# Substitutions in a minibinder against RimM

The target was ribosome maturation factor RimM from Acholeplasma laidlawii.

Target sequence: MLYSIGKVVQTHGIKGEVKIKPHTDFDRFVKGFDVIIKDTKYKIQTVREQKDLLLVSFVGYPTLTDVEHLKQQEIYTDEEPLDLESDAFHLPKLIGLKVYDQHNYLIGTVLELVDVPQGYLLRILRDDNGKTVLIPFIDKFIKSVDETSIHIETIEGLI

Starting binder sequence: MRELFRELFLQAFGEDKEIEFDNMLDRLENMPEVTYEDFVEELKKHPGFHKVPEGYIEVMYNVMQAHLRELAAQ

Modelled complex:
Amino acid sequence: MLYSIGKVVQTHGIKGEVKIKPHTDFDRFVKGFDVIIKDTKYKIQTVREQKDLLLVSFVGYPTLTDVEHLKQQEIYTDEEPLDLESDAFHLPKLIGLKVYDQHNYLIGTVLELVDVPQGYLLRILRDDNGKTVLIPFIDKFIKSVDETSIHIETIEGLI
Amino acid sequence: MRELFRELFLQAFGEDKEIEFDNMLDRLENMPEVTYEDFVEELKKHPGFHKVPEGYIEVMYNVMQAHLRELAAQ
Repeated sequence: MLYSIGKVVQTHGIKGEVKIKPHTDFDRFVKGFDVIIKDTKYKIQTVREQKDLLLVSFVGYPTLTDVEHLKQQEIYTDEEPLDLESDAFHLPKLIGLKVYDQHNYLIGTVLELVDVPQGYLLRILRDDNGKTVLIPFIDKFIKSVDETSIHIETIEGLI
Repeated sequence: MRELFRELFLQAFGEDKEIEFDNMLDRLENMPEVTYEDFVEELKKHPGFHKVPEGYIEVMYNVMQAHLRELAAQ
């Protein structure tokens, strides 16, 4: 089943970026996700915000010529809609959020997102010692995210 | 990716385990192919392995593989 998630409105620059007007929250456009445009599958390489649009590039399409034909085309996914209550956040907005453990103890603050092959790590600046800790941004560790905080679950020895 | 792999390892096994990390990395870099099972067997050599969640090990493996790919591209 194909689900419409946005539209390519224009190309951007000469490095293969396109401007996308999303139909949904920005979180449907994430590095490593596949989208379908004109029956061809494209893997998202980069995503950045520009006002109410997204600037997106695709793996293997590094030039303006590679993406010119995508202008004005509808963007689809064959993945079922995500649970948006649990995924209604944007990766750049995670920086600065307060981090709490499974006992509701404040651990610290998200300092940065670190790119890894299959996603991201959170680098958290710990309040208790001023050092950082890396937590994979996956459901095993990330229990909830809201506008001001992230609740994580860790095991003894990782924090 | 090398430094990230080091950070993940030291976080899981102890900040004082830099020599153990260096020795393990040298072994991994000299293997013709490192499967996930091979990687897990290397990690099992270190005290505290049983406390490391599978999801964390999978991330470590992918970061380690990215390092090996970078090294092979030099």

All structures and outcomes here were computed rather than measured, with each effect judged by comparing one predicted interface with another.

## Phenylalanine in place of Glu7, leucine in place of Gln11

On the binder's first helix, Glu7 formed a salt bridge with target Arg123 and lay against Leu134. Binder Gln11 touched target Val133 and Leu134 and hydrogen-bonded to the Leu134 backbone. Substituting phenylalanine and leucine, respectively, was predicted to weaken binding greatly. The mutant could not be placed reliably on the target, probably because these hydrophobic side chains could supply neither polar interaction.

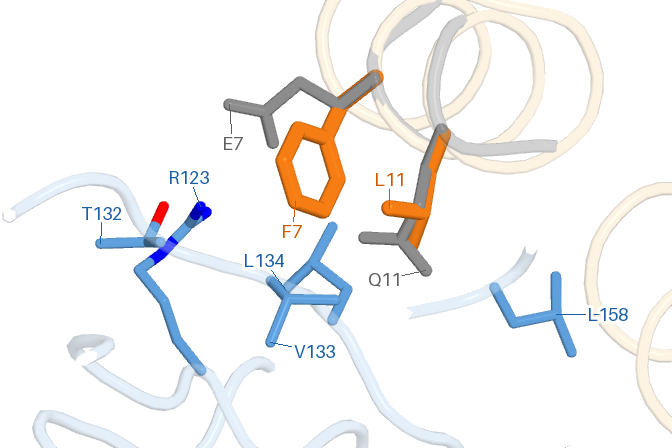
Phenylalanine in place of Glu7 and leucine in place of Gln11, overlaid on the parent's pose, with old side chains gray, new ones orange and target residues, including Arg123, Val133 and Leu134, blue. The close-ups each come from a single predicted structure, whose polar contacts are dashed; some don't hold up in repeat predictions, and the text doesn't count them.

## Alanine in place of Glu7, leucine in place of Tyr56

This mutant trimmed the salt-bridging Glu7 to alanine and put leucine in place of Tyr56, which reached from the binder's fourth helix to target Pro136, Phe141 and Leu158. The pair was expected to hurt. No dependable binding mode emerged, and the lost charge, the lost ring or both could have been responsible.

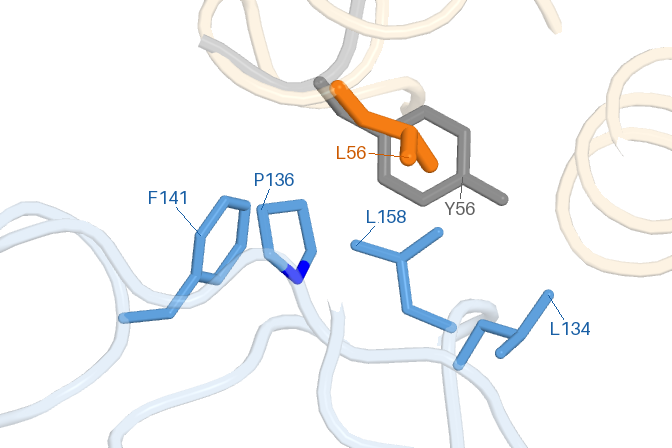
Leucine in place of Tyr56, overlaid on the parent's pose beside target Pro136, Phe141 and Leu158.

## Tyrosine in place of Glu7, alanine in place of Tyr56

Tyrosine replaced the glutamate facing target Arg123, while alanine replaced the ring resting on target Pro136, Phe141 and Leu158. The result was expected to be a much weaker binder. Its position was uncertain. Alanine probably left that hydrophobic patch uncovered, although the two substitutions could not be separated here.

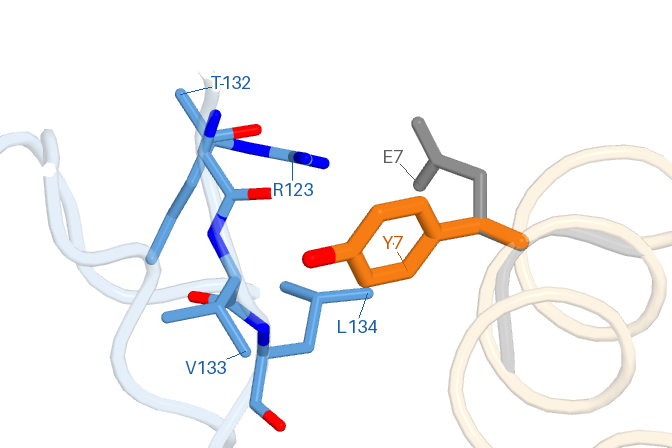
Tyrosine in place of Glu7, superimposed on the parent's pose near target Arg123 and Leu134.

## Asparagine in place of Gln11

Gln11, the binder's link to the backbone of target Leu134, was shortened by one methylene to asparagine. This was predicted to weaken binding sharply. The complex was poorly defined, suggesting that the amide needed glutamine's full length to reach the target strand.

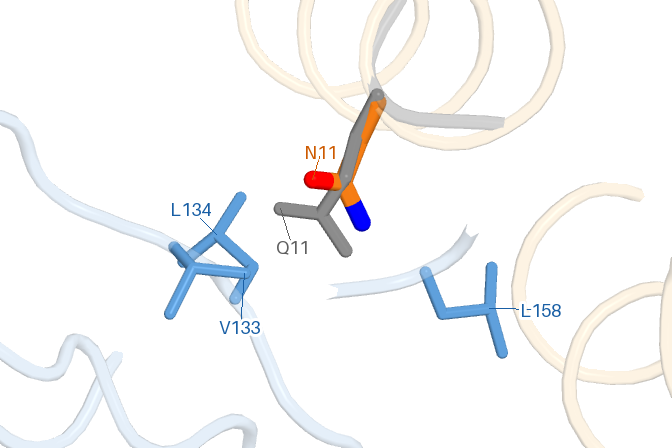
Asparagine in place of Gln11, overlaid on the parent's pose by target Val133, Leu134 and Leu158.

## Isoleucine in place of His46

His46 sat in a binder loop and made no consistent contact with the target. Isoleucine there was expected to hurt. It did not engage the target either, so the contacts offered no explanation.

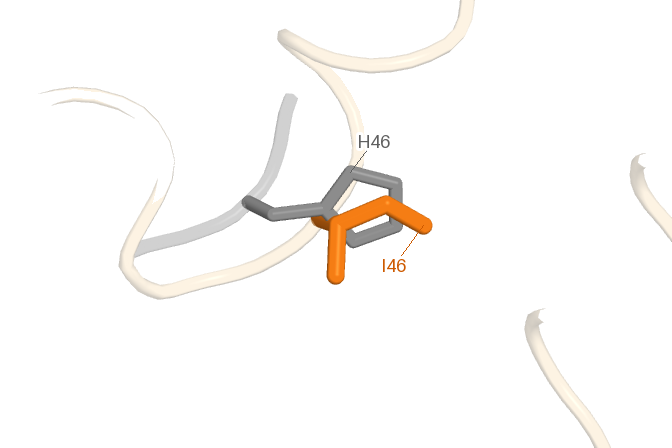
Isoleucine in place of His46, with no target residue near enough to show.

## Tyrosine in place of Glu7

Tyrosine again replaced Glu7, the partner of target Arg123 and Leu134, now as a single substitution. It was expected to hurt badly. The mutant had no well-defined placement even with binder Tyr56 intact. Every mutant lacking Glu7 had fared poorly, consistent with a need for a carboxylate opposite the arginine.

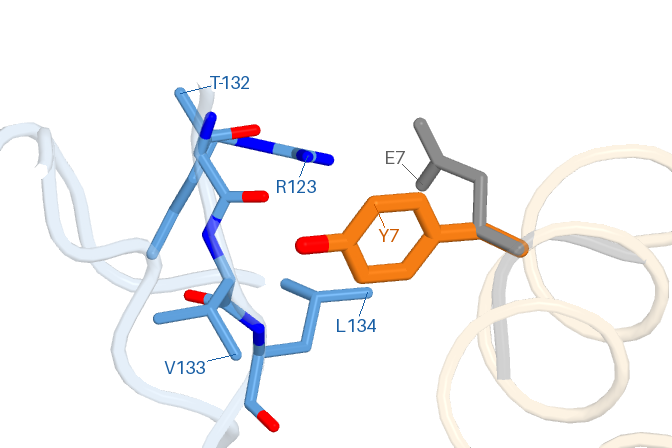
Tyrosine in place of Glu7, laid over the parent's pose near target Arg123, Thr132, Val133 and Leu134.

## Serine in place of Gln11

Serine took over from Gln11 alongside target Val133 and Leu134. This mutant was expected to be a far weaker binder, and its docking was unreliable. Serine can form hydrogen bonds, but its hydroxyl probably fell short of the target backbone.

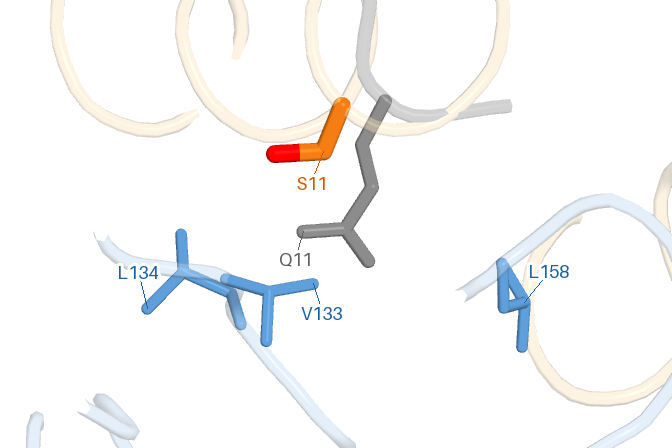
Serine in place of Gln11, with target Val133, Leu134 and Leu158.

## Tryptophan in place of Tyr56

Still in the starting sequence, tryptophan replaced the tyrosine lying on target Pro136, Phe141 and Leu158. The substitution was predicted to strengthen binding. Trp56 kept those partners and also reached target Leu134, while binder Gln11 gained a hydrogen bond to the backbone of target Leu158. The broader indole likely covered the hydrophobic patch more completely. This mutant became the parent sequence.

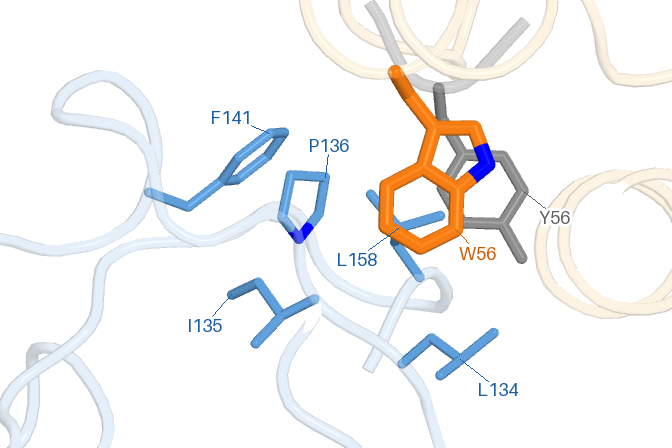
Tryptophan in place of Tyr56 among target Leu134, Ile135, Pro136, Phe141 and Leu158.

## Threonine in place of Val59

Val59, a turn further along the binder's fourth helix, rested on target Pro136. Threonine, similar in shape but with a hydroxyl for one methyl, was expected to help. Thr59 still touched Pro136, and binder Met1 lost a contact with target Pro117, so the contacts did not account for the gain. A hydroxyl may have suited the edge of the patch. Thr59 joined Trp56 in the parent sequence.

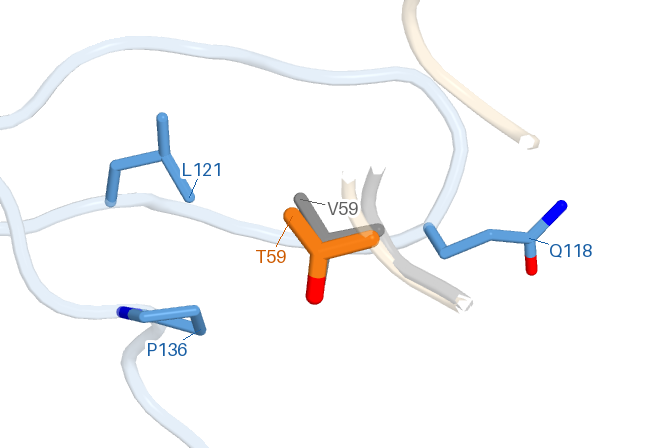
Threonine in place of Val59 near target Gln118, Leu121 and Pro136.

## Arginine in place of Leu8

Leu8, on the binder's first helix, nestled against Leu121 and Leu134 in the target's strands. Arginine here was predicted to weaken binding severely. No trustworthy arrangement of the chains resulted, presumably because a long, charged side chain was costly to bury against leucines.

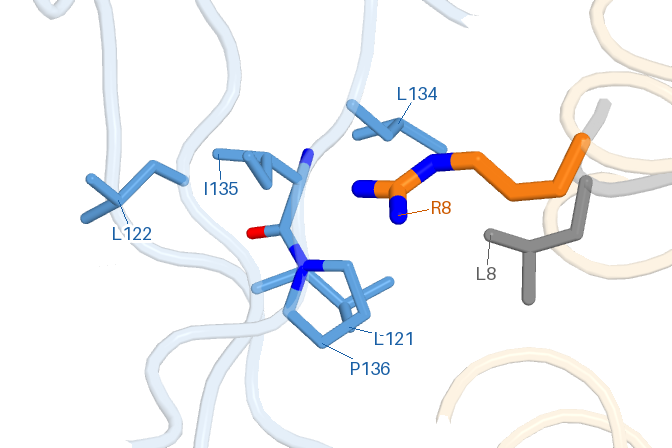
Arginine in place of Leu8, overlaid on the parent's pose by target Leu121, Leu134 and Pro136.

## Isoleucine in place of Leu8

The same leucine, spanning target Leu121 and Leu134, was exchanged for its isomer. The isoleucine mutant was expected to be a weaker binder. Ile8 held on to Leu121 but lost Leu134. Shape apparently mattered as well as hydrophobicity, since isoleucine branches closer to the backbone and carries less bulk at its tip.

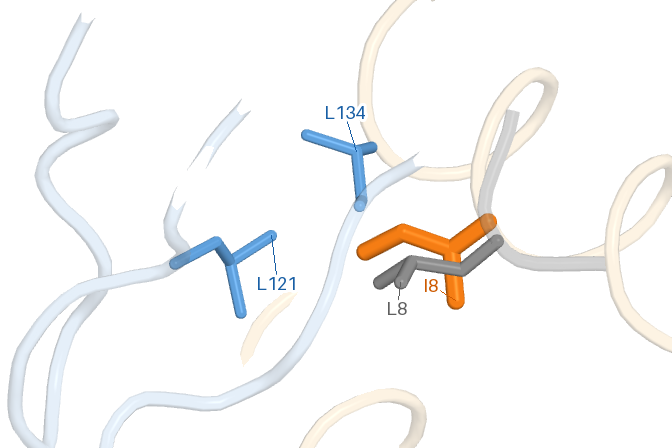
Isoleucine in place of Leu8, facing target Leu121 and Leu134.

## Glutamate in place of Pro53

Pro53, in the loop before the binder's fourth helix, sat against target Phe141, Ile155 and Leu158. Replacing it with glutamate was expected to hurt a great deal. The binder docked differently, with Glu53 touching target Val116 and making a backbone hydrogen bond with target Gln118. The hydrophobic surface that had accommodated proline was probably a poor home for a carboxylate.

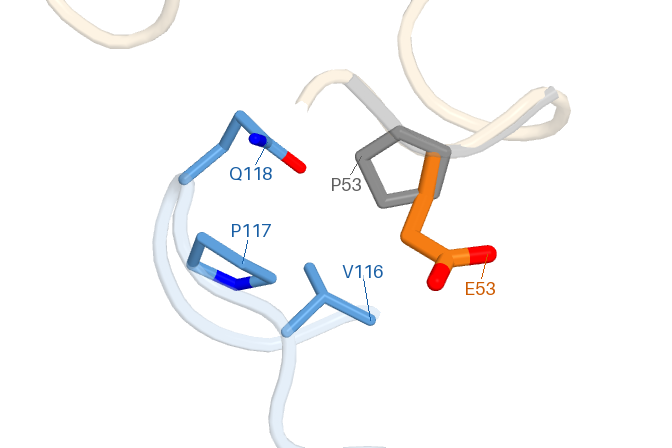
Glutamate in place of Pro53, with the parent laid onto the mutant's pose near target Val116, Pro117 and Gln118.

## Asparagine in place of Gln11

In the parent sequence carrying Trp56 and Thr59, Gln11 touched target Val133 and Leu134 and hydrogen-bonded to the backbones of Leu134 and Leu158. Asparagine in this setting was predicted to weaken binding greatly. Asn11 retained only the Val133 contact. Elsewhere, binder Leu4 lost target Leu121 and binder Met1 regained target Pro117. The missing hydrogen bonds supported the idea that the shorter amide could not reach.

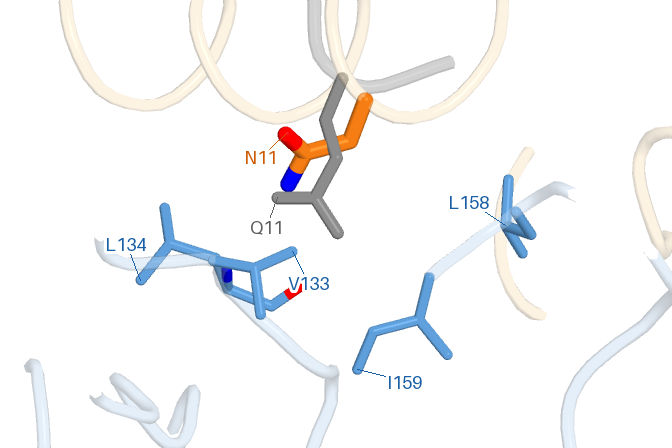
Asparagine in place of Gln11 beside target Val133, Leu134, Leu158 and Ile159.

## Serine in place of Gln11

Serine was also revisited, replacing the glutamine that bridged the backbones of target Leu134 and Leu158. A much weaker binder was expected, and the mutant had no clear position on the target. The improved fourth helix apparently could not compensate for a short side chain here.

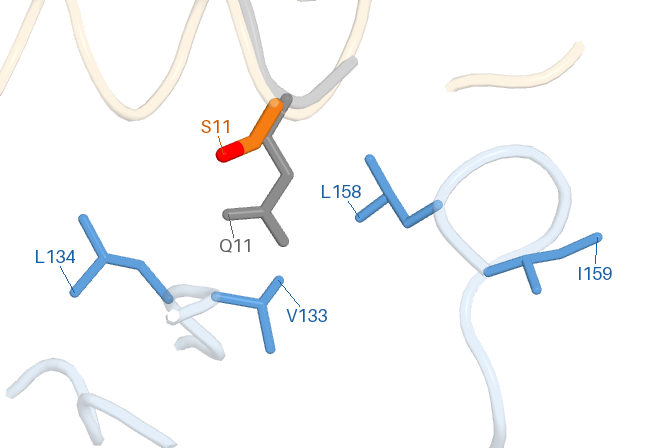
Serine in place of Gln11 beside target Val133, Leu134, Leu158 and Ile159.

## Tyrosine in place of Trp56

Binder Trp56, by now in contact with target Ile135, Pro136, Phe141 and Leu158, was returned to tyrosine while Thr59 remained. The reversal was expected to hurt considerably. Tyr56 reached only Pro136 and Leu158, and binder Gln11 lost its hydrogen bond to target Leu158. That bond had arrived and left with tryptophan, suggesting that the larger ring also helped seat the target loop against the glutamine.

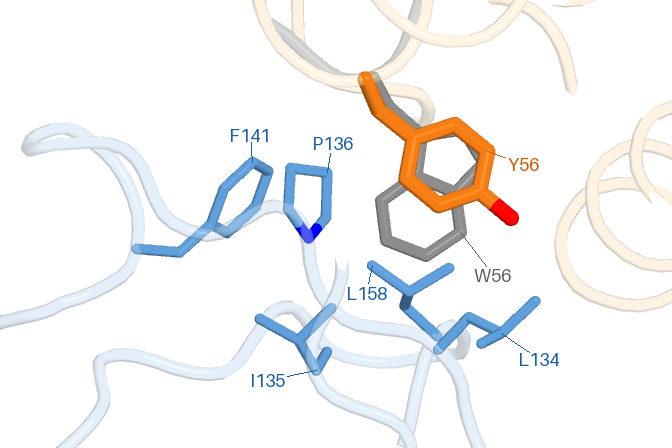
Tyrosine in place of Trp56, with target Ile135, Pro136, Phe141 and Leu158.

## Glutamine in place of Gly55, aspartate in place of Asn62

On the binder's fourth helix, Gly55 only grazed target Ile138 and Phe141, while Asn62 lay against target Gln118. Glutamine and aspartate, respectively, were together predicted to strengthen binding. Gln55 settled against target Ile138, Lys140 and Phe141, Asp62 stayed beside Gln118, and binder Met1 recovered its contact with target Pro117. Filling the space above glycine was a plausible reason, as was glutamine's greater preference for helices, but neither substitution was tested alone. Both were kept.

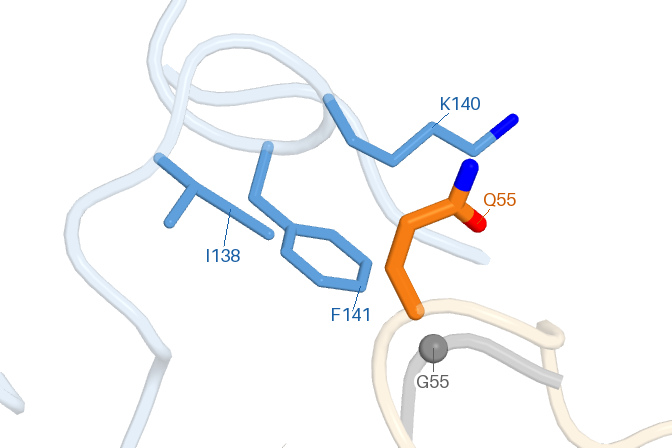
Glutamine in place of Gly55, with target Ile138, Lys140 and Phe141.

## The final design and what the target wants

The best design carried Gln55, Trp56, Thr59 and Asp62, all on the fourth helix. Its interface was modelled with confidence, and it was expected to be a much stronger binder than the starting design.

Final binder sequence: MRELFRELFLQAFGEDKEIEFDNMLDRLENMPEVTYEDFVEELKKHPGFHKVPEQWIETMYDVMQAHLRELAAQ

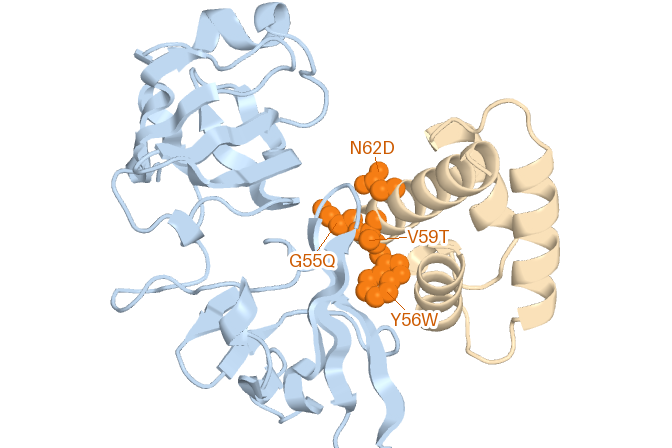
The whole final complex, with the target pale blue, the binder pale orange and the side chains that differ from the start as orange spheres.

On the binder's first helix, the predictions favored glutamate at position 7 opposite target Arg123, leucine at 8 against target Leu121 and Leu134, and glutamine at 11, long enough to reach the target backbone at Leu134 and Leu158. For the target's hydrophobic surface around Pro136, Phe141, Ile155 and Leu158, they favored proline at binder position 53 and the large ring of tryptophan at 56. Threonine was preferred to valine at 59, and Gln55 and Asp62 were favored as a pair.

The predictions argued against giving up the salt bridge, shortening Gln11, shrinking the ring at 56, or placing a charge at 8 or 53. Even isoleucine for Leu8 was disfavored, as was isoleucine for His46, so neither a conservative substitution nor one outside the contact surface could be assumed harmless.